The target is a YbjN domain-containing protein from Chloroflexota.

Target sequence: MEEPEYAPELDPEHEQAAGWRGFSTLGLFLEEDGWYPQRVDDRPAYRMHYQGANVDIRCLAQIKLEQEQLLIYAYAPMKVPEDKRQLVAEYLTRANYGLHIGNFELDFNDGEVRFKSSLDFEDETLTFIWIRNTIYPSVHLMNRYFPGLMMVMYGEKTPAEAITVIEQ

Starting minibinder: MKKFDDFKDFENSEEGKKVFEEENERNAKKFLKFLRENKDELTEKKKKEAREFMEKTFKFAAEKYKEDLDKILKDKN

The predicted pose of the binder on its target:
């Protein structure tokens, strides 16, 4: 990998040095854990891909530099048509109830479905273990619940029936 | 919340086109599997919506598997 030409995480007077150190650690984790991450331009973010048994998932891992936060998004590979958004909203709300880490989100404006998992590491050192434990729920839960999303959108199950099938 | 839309720019790059073509093909096959397993429960309205979804979402993969899709959805003409 190319060495960084500027390393703000090593400059103690850089205002966002802690955020950049978190981003550096994130990159190291993703490389070592075999994600083959691709940096998004010059932003403190990586795009990644996860091949689940039920769905292939596009992922974004990013650092909010000023806030010192790690945000993970796992995206469903389609947008929900407007006439299905209420049913999908009920399904995702039922799926969210009881989750320990993260939650599904539906954008009612364009139908995008994603799972969000996040970690606030302000005044702390971000570690590989914290990164792993933030990332993996997002892809595992998107993969687990995706078949029920299809049942609600294109099958004949109600949201409650779909949840029962997925969570049995 | 702010959306991150850099996938669109990557999708249009030479590298991204290959990555997303492979991803779309895998997801198209997974969607066909879902349809095969549920076809007896699909109304004609849901069949039309599934066809539109396949074509809109998976692009070249939808064309590659058009005959498979037609076979799955045509049983009730």
């Amino acid at each position: 990998m190319e060495e960084p030409e500027y390393a703000p995480e090593l400059d103690p007077e850089h205002e966002q040095a802690a955020g950049w150190r978190g981003f550096s650690t994130l990159g190291l984790f993703l490389e070592e854990d075999g994600w083959y991450p691709q940096r998004v331009d010059d932003r403190p973010a990586y795009r990644m891909h996860y091949q689940g048994a039920n769905v292939d998932i596009r992922c974004l891992a990013q650092i909010k530099l000023e806030q010192e936060q790690l945000l993970i998004y796992a995206y469903a590979p389609m947008k929900v048509p407007e006439d299905k958004r209420q049913l999908v909203a009920e399904y995702l709300t039922r799926a969210n109830y009881g989750l320990h880490i993260g939650n599904f989100e539906l954008d009612f404006n364009d139908g995008e479905v994603r799972f969000k998992s996040s970690l606030d590491f302000e005044d702390e050192t971000l570690t590989f273990i914290w990164i792993r434990n933030t990332i993996y729920p997002s892809v595992h839960l998107m993969n687990r619940y995706f078949p029920g999303l299809m049942m609600v959108m294109y099958g004949e199950k109600t949201p409650a029936e779909a949840i029962t099938v997925i969570e049995q | 919340m702010k959306k991150f839309d850099d996938f669109k720019d990557f999708e249009n790059s030479e590298e991204g086109k290959k990555v997303f073509e492979e991803e779309n093909e895998r997801n198209a096959k997974k969607f066909l599997k879902f349809l095969r397993e549920n076809k007896d429960e699909l109304t004609e309205k849901k069949k039309k919506e599934a066809r539109e979804f396949m074509e809109k979402t998976f692009k070249f993969a939808a064309e590659k598997y058009k005959e498979d899709l037609d076979k799955i959805l045509k049983d009730k003409n």

Every structure and binding outcome here is computed rather than measured.

Does K46D weaken or strengthen the binder's grip? It is predicted to weaken it. Lys46, on the binder's third helix, rests against the target's Tyr154 and hydrogen bonds to the backbone of Gly155, though it sits near the like-charged Lys84. Aspartate keeps the tyrosine contact but loses the hydrogen bond and brings a negative charge near the target's Glu156, probably a poor trade. The starting design remains the baseline.

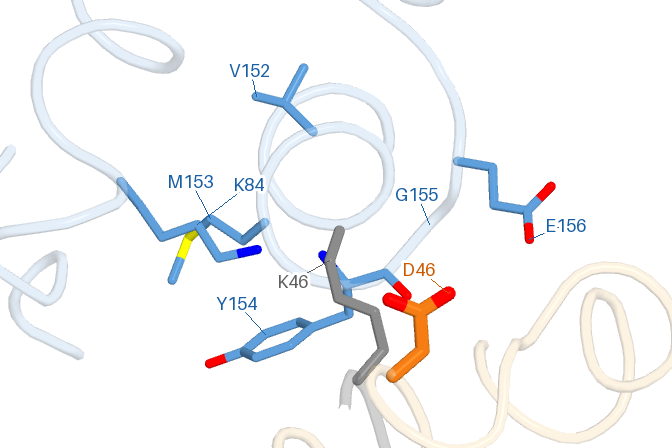
K46D, with the old side chain gray, the new one orange and target residues blue, including Lys84, Tyr154, Gly155 and Glu156. Each close-up shows one of several predicted models, with close polar atoms joined by dashes; some don't hold up in repeat predictions, and the text doesn't count them.

Does F4D+F7W+K46N help or hurt? It helps, by prediction. On the binder's first helix, Trp7 keeps phenylalanine's contacts with the target's Arg47, Arg58 and Cys59, its larger ring trading Tyr75 for His49. The binder's Asp4 only grazes the target's Arg43. Neutral Asn46 removes the like-charge pairing with the target's Lys84, lies along Tyr154 to Glu156 and hydrogen bonds to Glu156. No single mutation can take the credit, and all three enter the baseline.

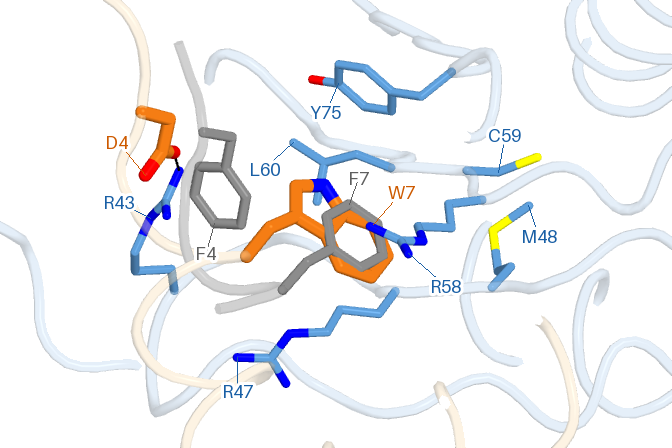
F7W and F4D, with target residues including Arg43, Arg47, Arg58 and Tyr75.

Would N46D hurt how the binder sticks? Yes, it's predicted to hurt. Aspartate has nearly the shape of asparagine and still touches the target's Tyr154 and Glu156, but it lacks the amide that can donate a hydrogen bond. The bond to Glu156 gives way to neighboring negative charges, the likely cost. The binder keeps Asn46.

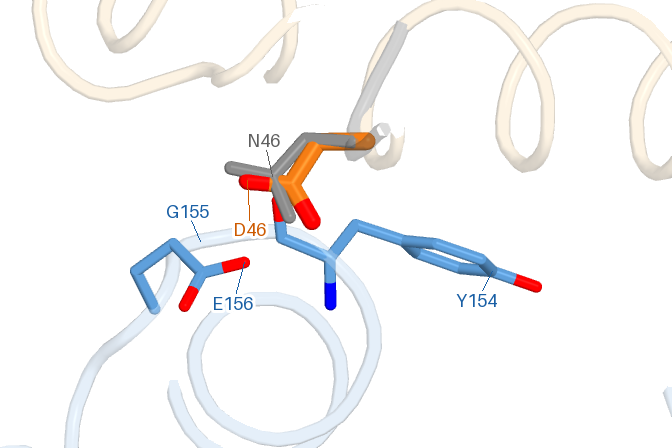
N46D beside the target's Tyr154, Gly155 and Glu156.

Does D6V+W7Y+E49V raise binding? It doesn't; predicted binding falls sharply. The binder's Val6 touches the target's Val40 and Leu60 but gives up a salt bridge to Arg43, while Val49, on the binder's third helix, gives up one to the target's Lys84. The binder's Tyr7 hydrogen bonds to the backbone of the target's Cys59 and swaps His49 for Tyr75. The lost charge pairs may outweigh the new contacts, and the mutant is dropped.

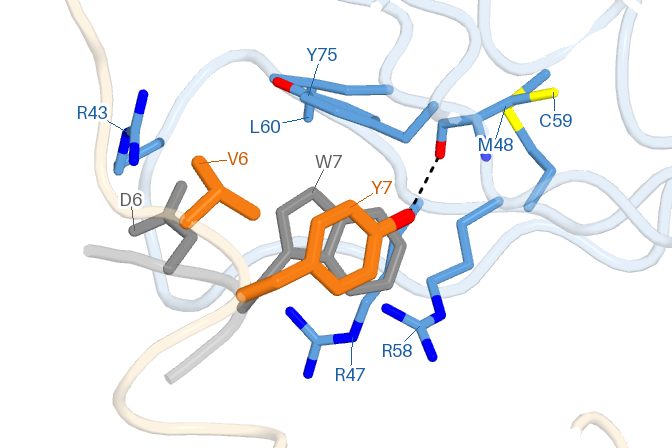
W7Y and D6V, with target residues including Arg43, Cys59, Leu60 and Tyr75.

Is the grip weaker or stronger with D4F+K18E+N46K? Weaker, in the model. The binder's restored Phe4 leans on the target's Arg43, and position 18, on the second helix, makes no lasting contact either way. Returning to lysine at 46 loses the side chain's hydrogen bond to the target's Glu156 and puts positive charge back near Lys84. That is a plausible cause, though it isn't isolated here.

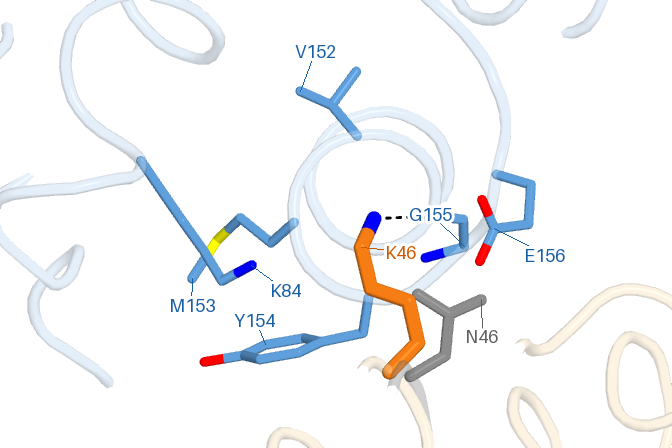
N46K, with target residues including Lys84, Tyr154, Gly155 and Glu156.

Does E15D+F20Y+E41K help or hurt? It hurts predicted binding badly. On the binder's second helix, the shorter Asp15 loses a hydrogen bond to the target's Gln38, while Tyr20 lies against the target's Arg58 as phenylalanine did. In a binder loop, Lys41 turns a salt bridge with the target's Lys157 into a meeting of positive charges. Either polar loss could contribute, and the baseline stands.

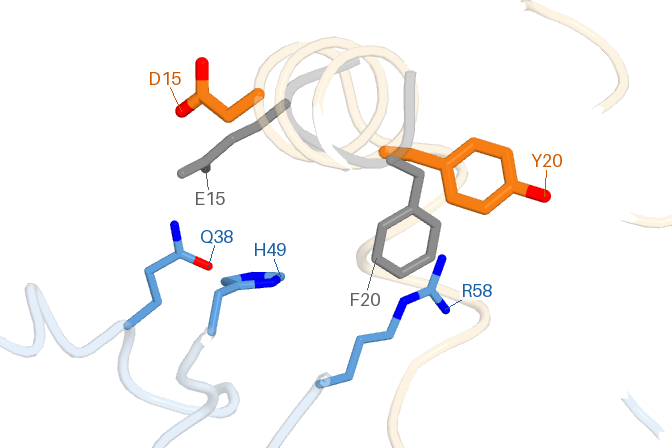
F20Y and E15D, with the target's Gln38, His49 and Arg58.

Would F20R+R26E hurt the binder's hold? Yes, it's predicted to hurt a great deal. On the second helix, Arg20 loses phenylalanine's contact with the target's Arg58, and Glu26 faces the target's Asp56 with a like charge where arginine made a salt bridge. The whole binder shifts. Despite some new contacts, its Lys3 loses salt bridges to the target's Asp107, Asp110 and Glu112, suggesting that a local mismatch can unsettle distant contacts.

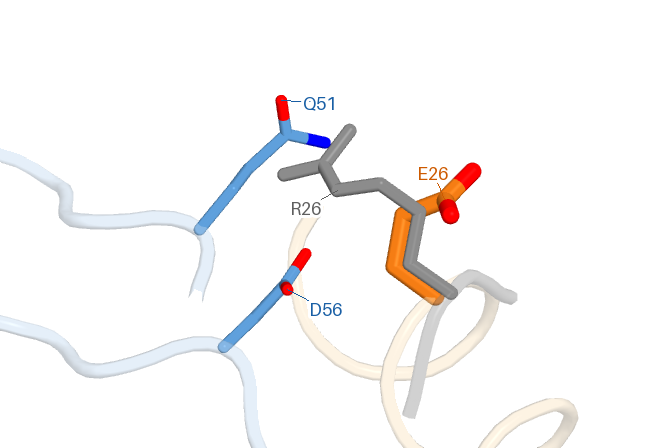
R26E beside the target's Gln51 and Asp56.

Does N27R raise binding? No, it greatly lowers computed binding. Asn27, on the binder's second helix, hydrogen bonds to the backbone of the target's Asp56 and nestles against Pro77. A long, charged arginine may not fit there, but the mutant cannot be placed reliably on the target, so its contacts are unknown. Asparagine stays.

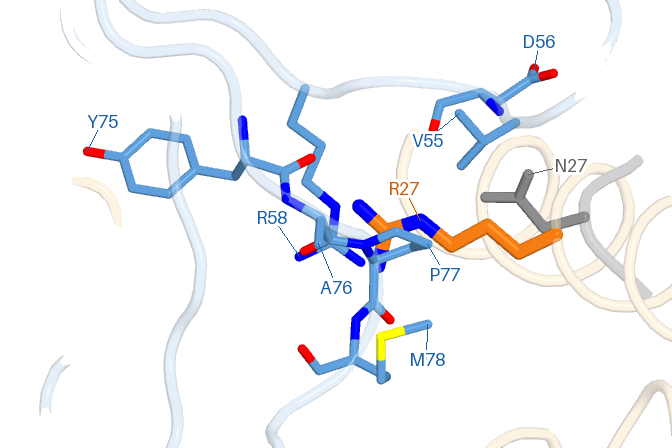
N27R overlaid on the baseline's pose, with target residues including Asp56 and Pro77.

Does T43K loosen or tighten the grip? It is expected to loosen it. This binder loop position touches the target's Glu156 with either side chain, and lysine forms no salt bridge despite its opposite charge. Meanwhile the binder's Asn46 loses its hydrogen bond to the target's Glu156 and its contact with Gly155. Disturbing that neighbor may be the cost, and threonine is kept.

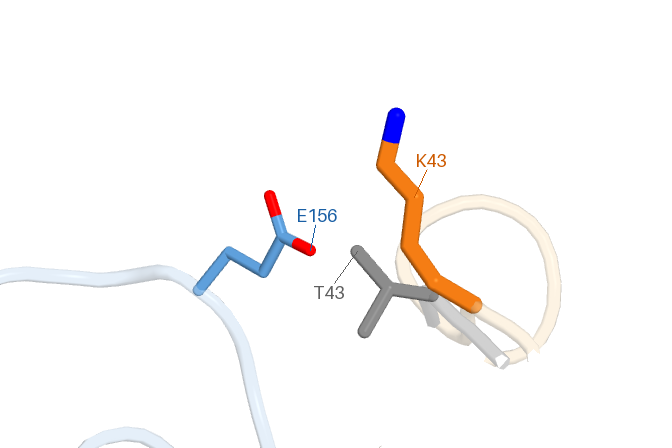
T43K beside the target's Glu156.

Does F53A help or hurt? It is predicted to help. Phe53, on the binder's third helix, touches the target's Met78 and Tyr154. Alanine keeps only the tyrosine contact, while the binder's Thr57 picks up Met78 and its Glu15 loses the hydrogen bond to the target's Gln38. Removing the bulky ring may let the helix settle better, though the contacts alone don't explain the gain. F53A joins the baseline.

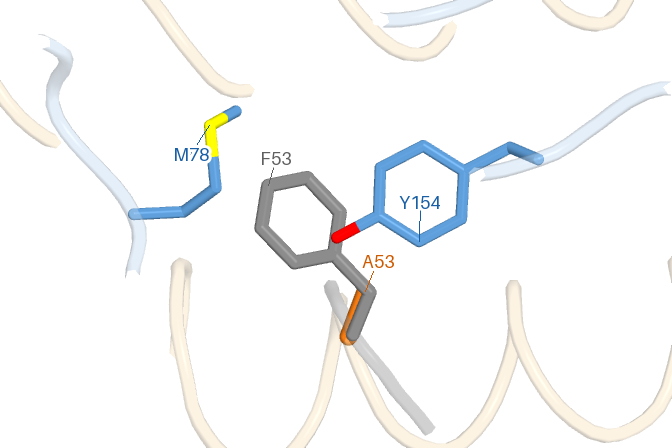
F53A beside the target's Met78 and Tyr154.

Would D4N+E21K hurt how the binder sticks? No, the prediction shows no real effect. Neither binder position holds a lasting contact with the target before or after, which probably explains why their charges can change so freely. Neither mutation is carried forward.

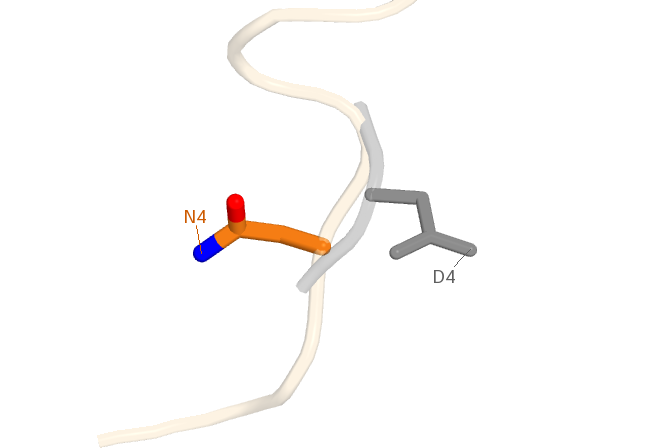
D4N, with no target residue close enough to draw.

Does E23Y+K30F+T57N raise binding? It doesn't; modelled binding is about flat. On the second helix, Tyr23 spreads across the target's His49, Asp56, Ile57, Arg58 and Pro77, exchanging a salt bridge to Arg58 for a hydrogen bond. The binder's Phe30 still touches the target's Ala53 to Val55 but loses lysine's bonds to Gly52 and Asp56. The binder's Asn57 stays against the target's Met78. Gains and losses may cancel, and the baseline is unchanged.

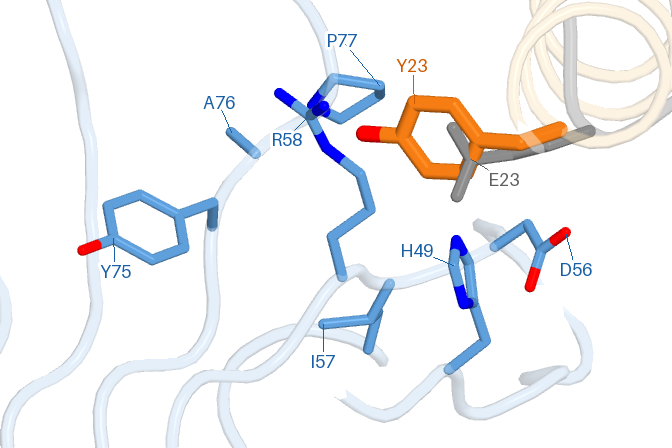
E23Y, with target residues including His49, Asp56, Ile57, Arg58 and Pro77.

Does K30F+N46D weaken or strengthen the grip? It weakens the predicted grip severely. The binder's Phe30 again cannot replace lysine's salt bridge to the target's Asp56 or its hydrogen bond to the Gly52 backbone. The binder's Asp46, already unfavorable alone, again sets like charge against the target's Glu156. Both mutations probably contribute, and neither is kept.

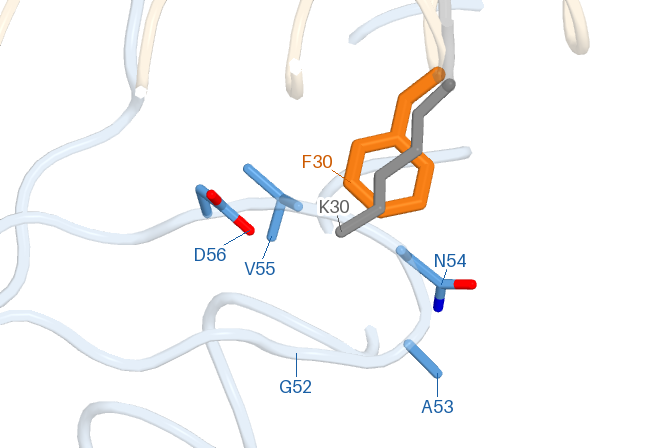
K30F beside the target's stretch from Gly52 to Asp56.

Does N46Q help or hurt? It hurts a lot, by prediction. Glutamine carries the same amide one carbon farther out, and it hydrogen bonds to the backbone of the target's Gly155 instead of to Glu156. The binder's loop also loses ground: Glu41 parts from the target's Lys157, and Thr43 from the target's Glu156. Reach seems to matter here as well as charge.

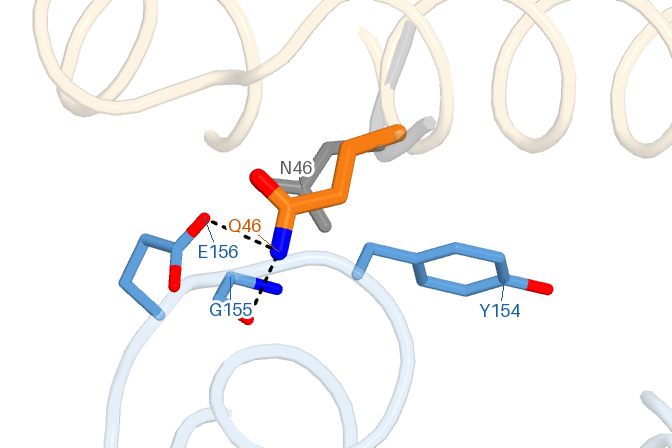
N46Q beside the target's Tyr154, Gly155 and Glu156.

Would D6R+L42P hurt the binder's hold? No, it's actually predicted to help. The binder's Arg6 gives up aspartate's salt bridge to the target's Arg43 but keeps the Arg47 and Leu60 contacts. Its long side chain adds a salt bridge to Glu112 and a hydrogen bond to Tyr75, despite the target's nearby Arg114. Pro42, in the binder's loop, only brushes the target, as leucine did. Elsewhere, the binder's Trp7 changes partners and its Glu23 gains a hydrogen bond to the target's His49. The mutations' effects can't be separated, and both enter the baseline.

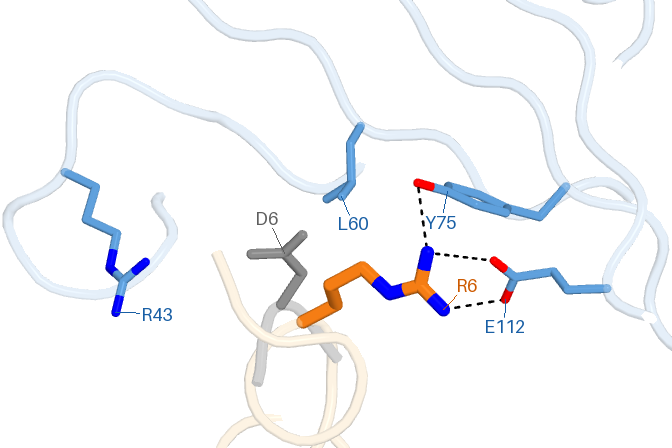
D6R among the target's Arg43, Leu60, Tyr75 and Glu112.

Does F34Y raise binding? It doesn't; computed binding drops steeply. Either ring, on the binder's second helix, rests against the target's Met150 and Met151, so the direct contacts don't explain the drop. A hydroxyl may be unwelcome on this greasy patch. The binder's Phe31 also loses the target's Met78, and its Glu23 loses the hydrogen bond to the target's His49. Phenylalanine stays.

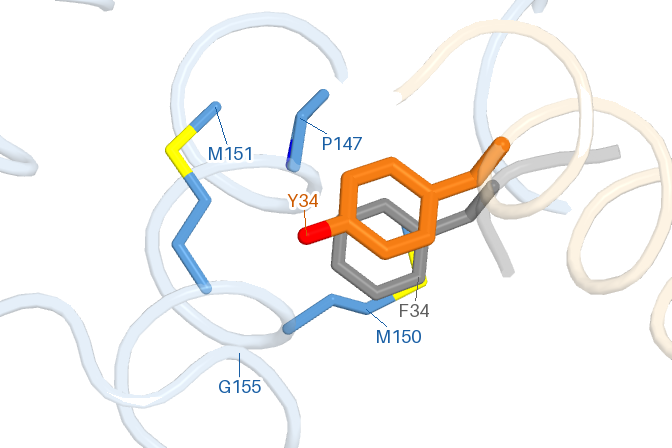
F34Y beside the target's Pro147, Met150, Met151 and Gly155.

Is the grip weaker or stronger with R26Y? It is predicted to be weaker. The binder's Tyr26 still touches the target's Gln51 and Asp56, adds Val55 and hydrogen bonds to the Gly52 backbone, but the binder's Lys30 loses its own bond to that glycine. As with glutamate here, arginine's salt bridge to the target's Asp56 disappears, and the extra packing apparently cannot repay it.

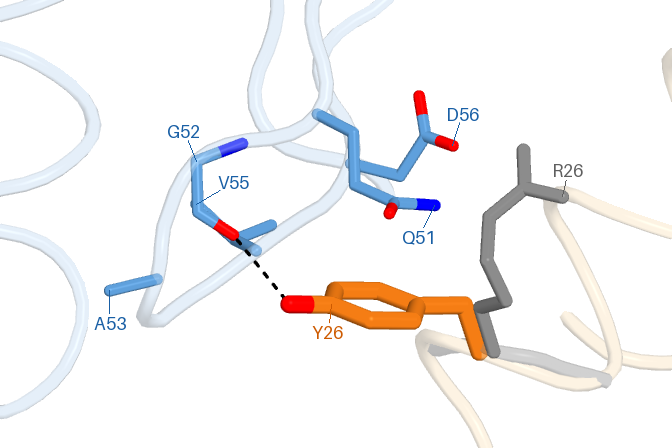
R26Y, with target residues including Gln51, Gly52, Val55 and Asp56.

Does R6D+E23Y+N46Q help or hurt? It hurts modelled binding heavily. The binder's Asp6 regains the target's Arg43 but surrenders Glu112 and Tyr75. Its Tyr23 covers more surface but loses glutamate's bonds to the target's His49 and Arg58, and its Gln46 loses asparagine's hydrogen bonds to the target's Lys84 and Glu156. N46Q was costly alone, so it probably contributes here too.

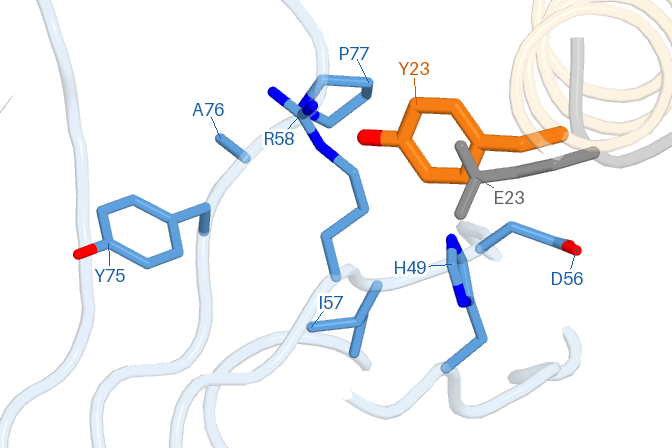
E23Y, with target residues including His49, Asp56, Arg58 and Pro77.

The best design carries F4D+D6R+F7W+L42P+K46N+F53A. It is predicted to bind far better than the starting design, and its interface is modelled with confidence.

Final sequence: MKKDDRWKDFENSEEGKKVFEEENERNAKKFLKFLRENKDEPTEKNKKEAREAMEKTFKFAAEKYKEDLDKILKDKN

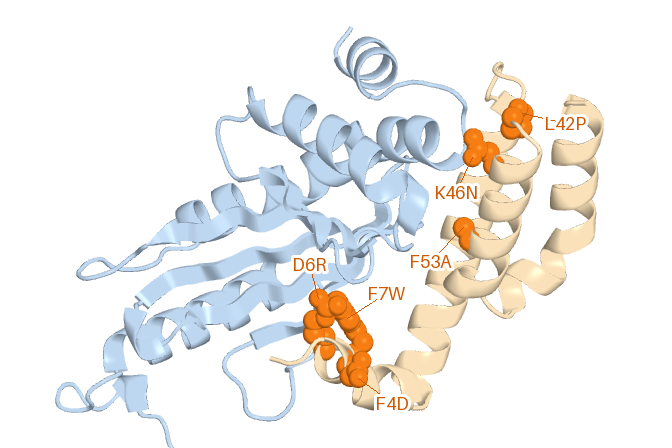
The final complex, with the target pale blue, the binder pale orange and side chains that differ from the start as orange spheres.

So what does this target want from a binder? On the first helix, the predictions favor long positive side chains at positions 3 and 6, facing the target's acidic cluster of Asp107, Asp110 and Glu112. They also favor a broad aromatic ring at 7, against the target's Arg47, Arg58, Leu60 and Tyr75. The evidence here is indirect, since the binder's Lys3 was never varied and Arg6 and Trp7 arrived with other mutations.

On the second helix, they favor Arg26, Asn27 and Lys30 gathered around the target's Asp56, supplying positive charge for its side chain and a small amide for its backbone. The binder's Glu23 pairs with the target's Arg58, although tyrosine is tolerated in one combination. Farther along, the binder's Phe31 and Phe34 cover the target's methionine-rich patch, with a plain hydrophobic ring preferred at 34.

On the third helix, they favor a short, neutral amide at 46, between the target's Lys84 and Glu156, and a small side chain at 53, beside the target's Tyr154. The binder's Glu49 and loop residue Thr43 supply further polar contacts nearby.

The predictions argue against aspartate or glutamine at binder position 46, arginine at 27, tyrosine at 34, lysine at 43 and giving up the positive charge at 26. Even one added carbon or hydroxyl can be costly against this surface, and touching more of the target is no guarantee of better predicted binding.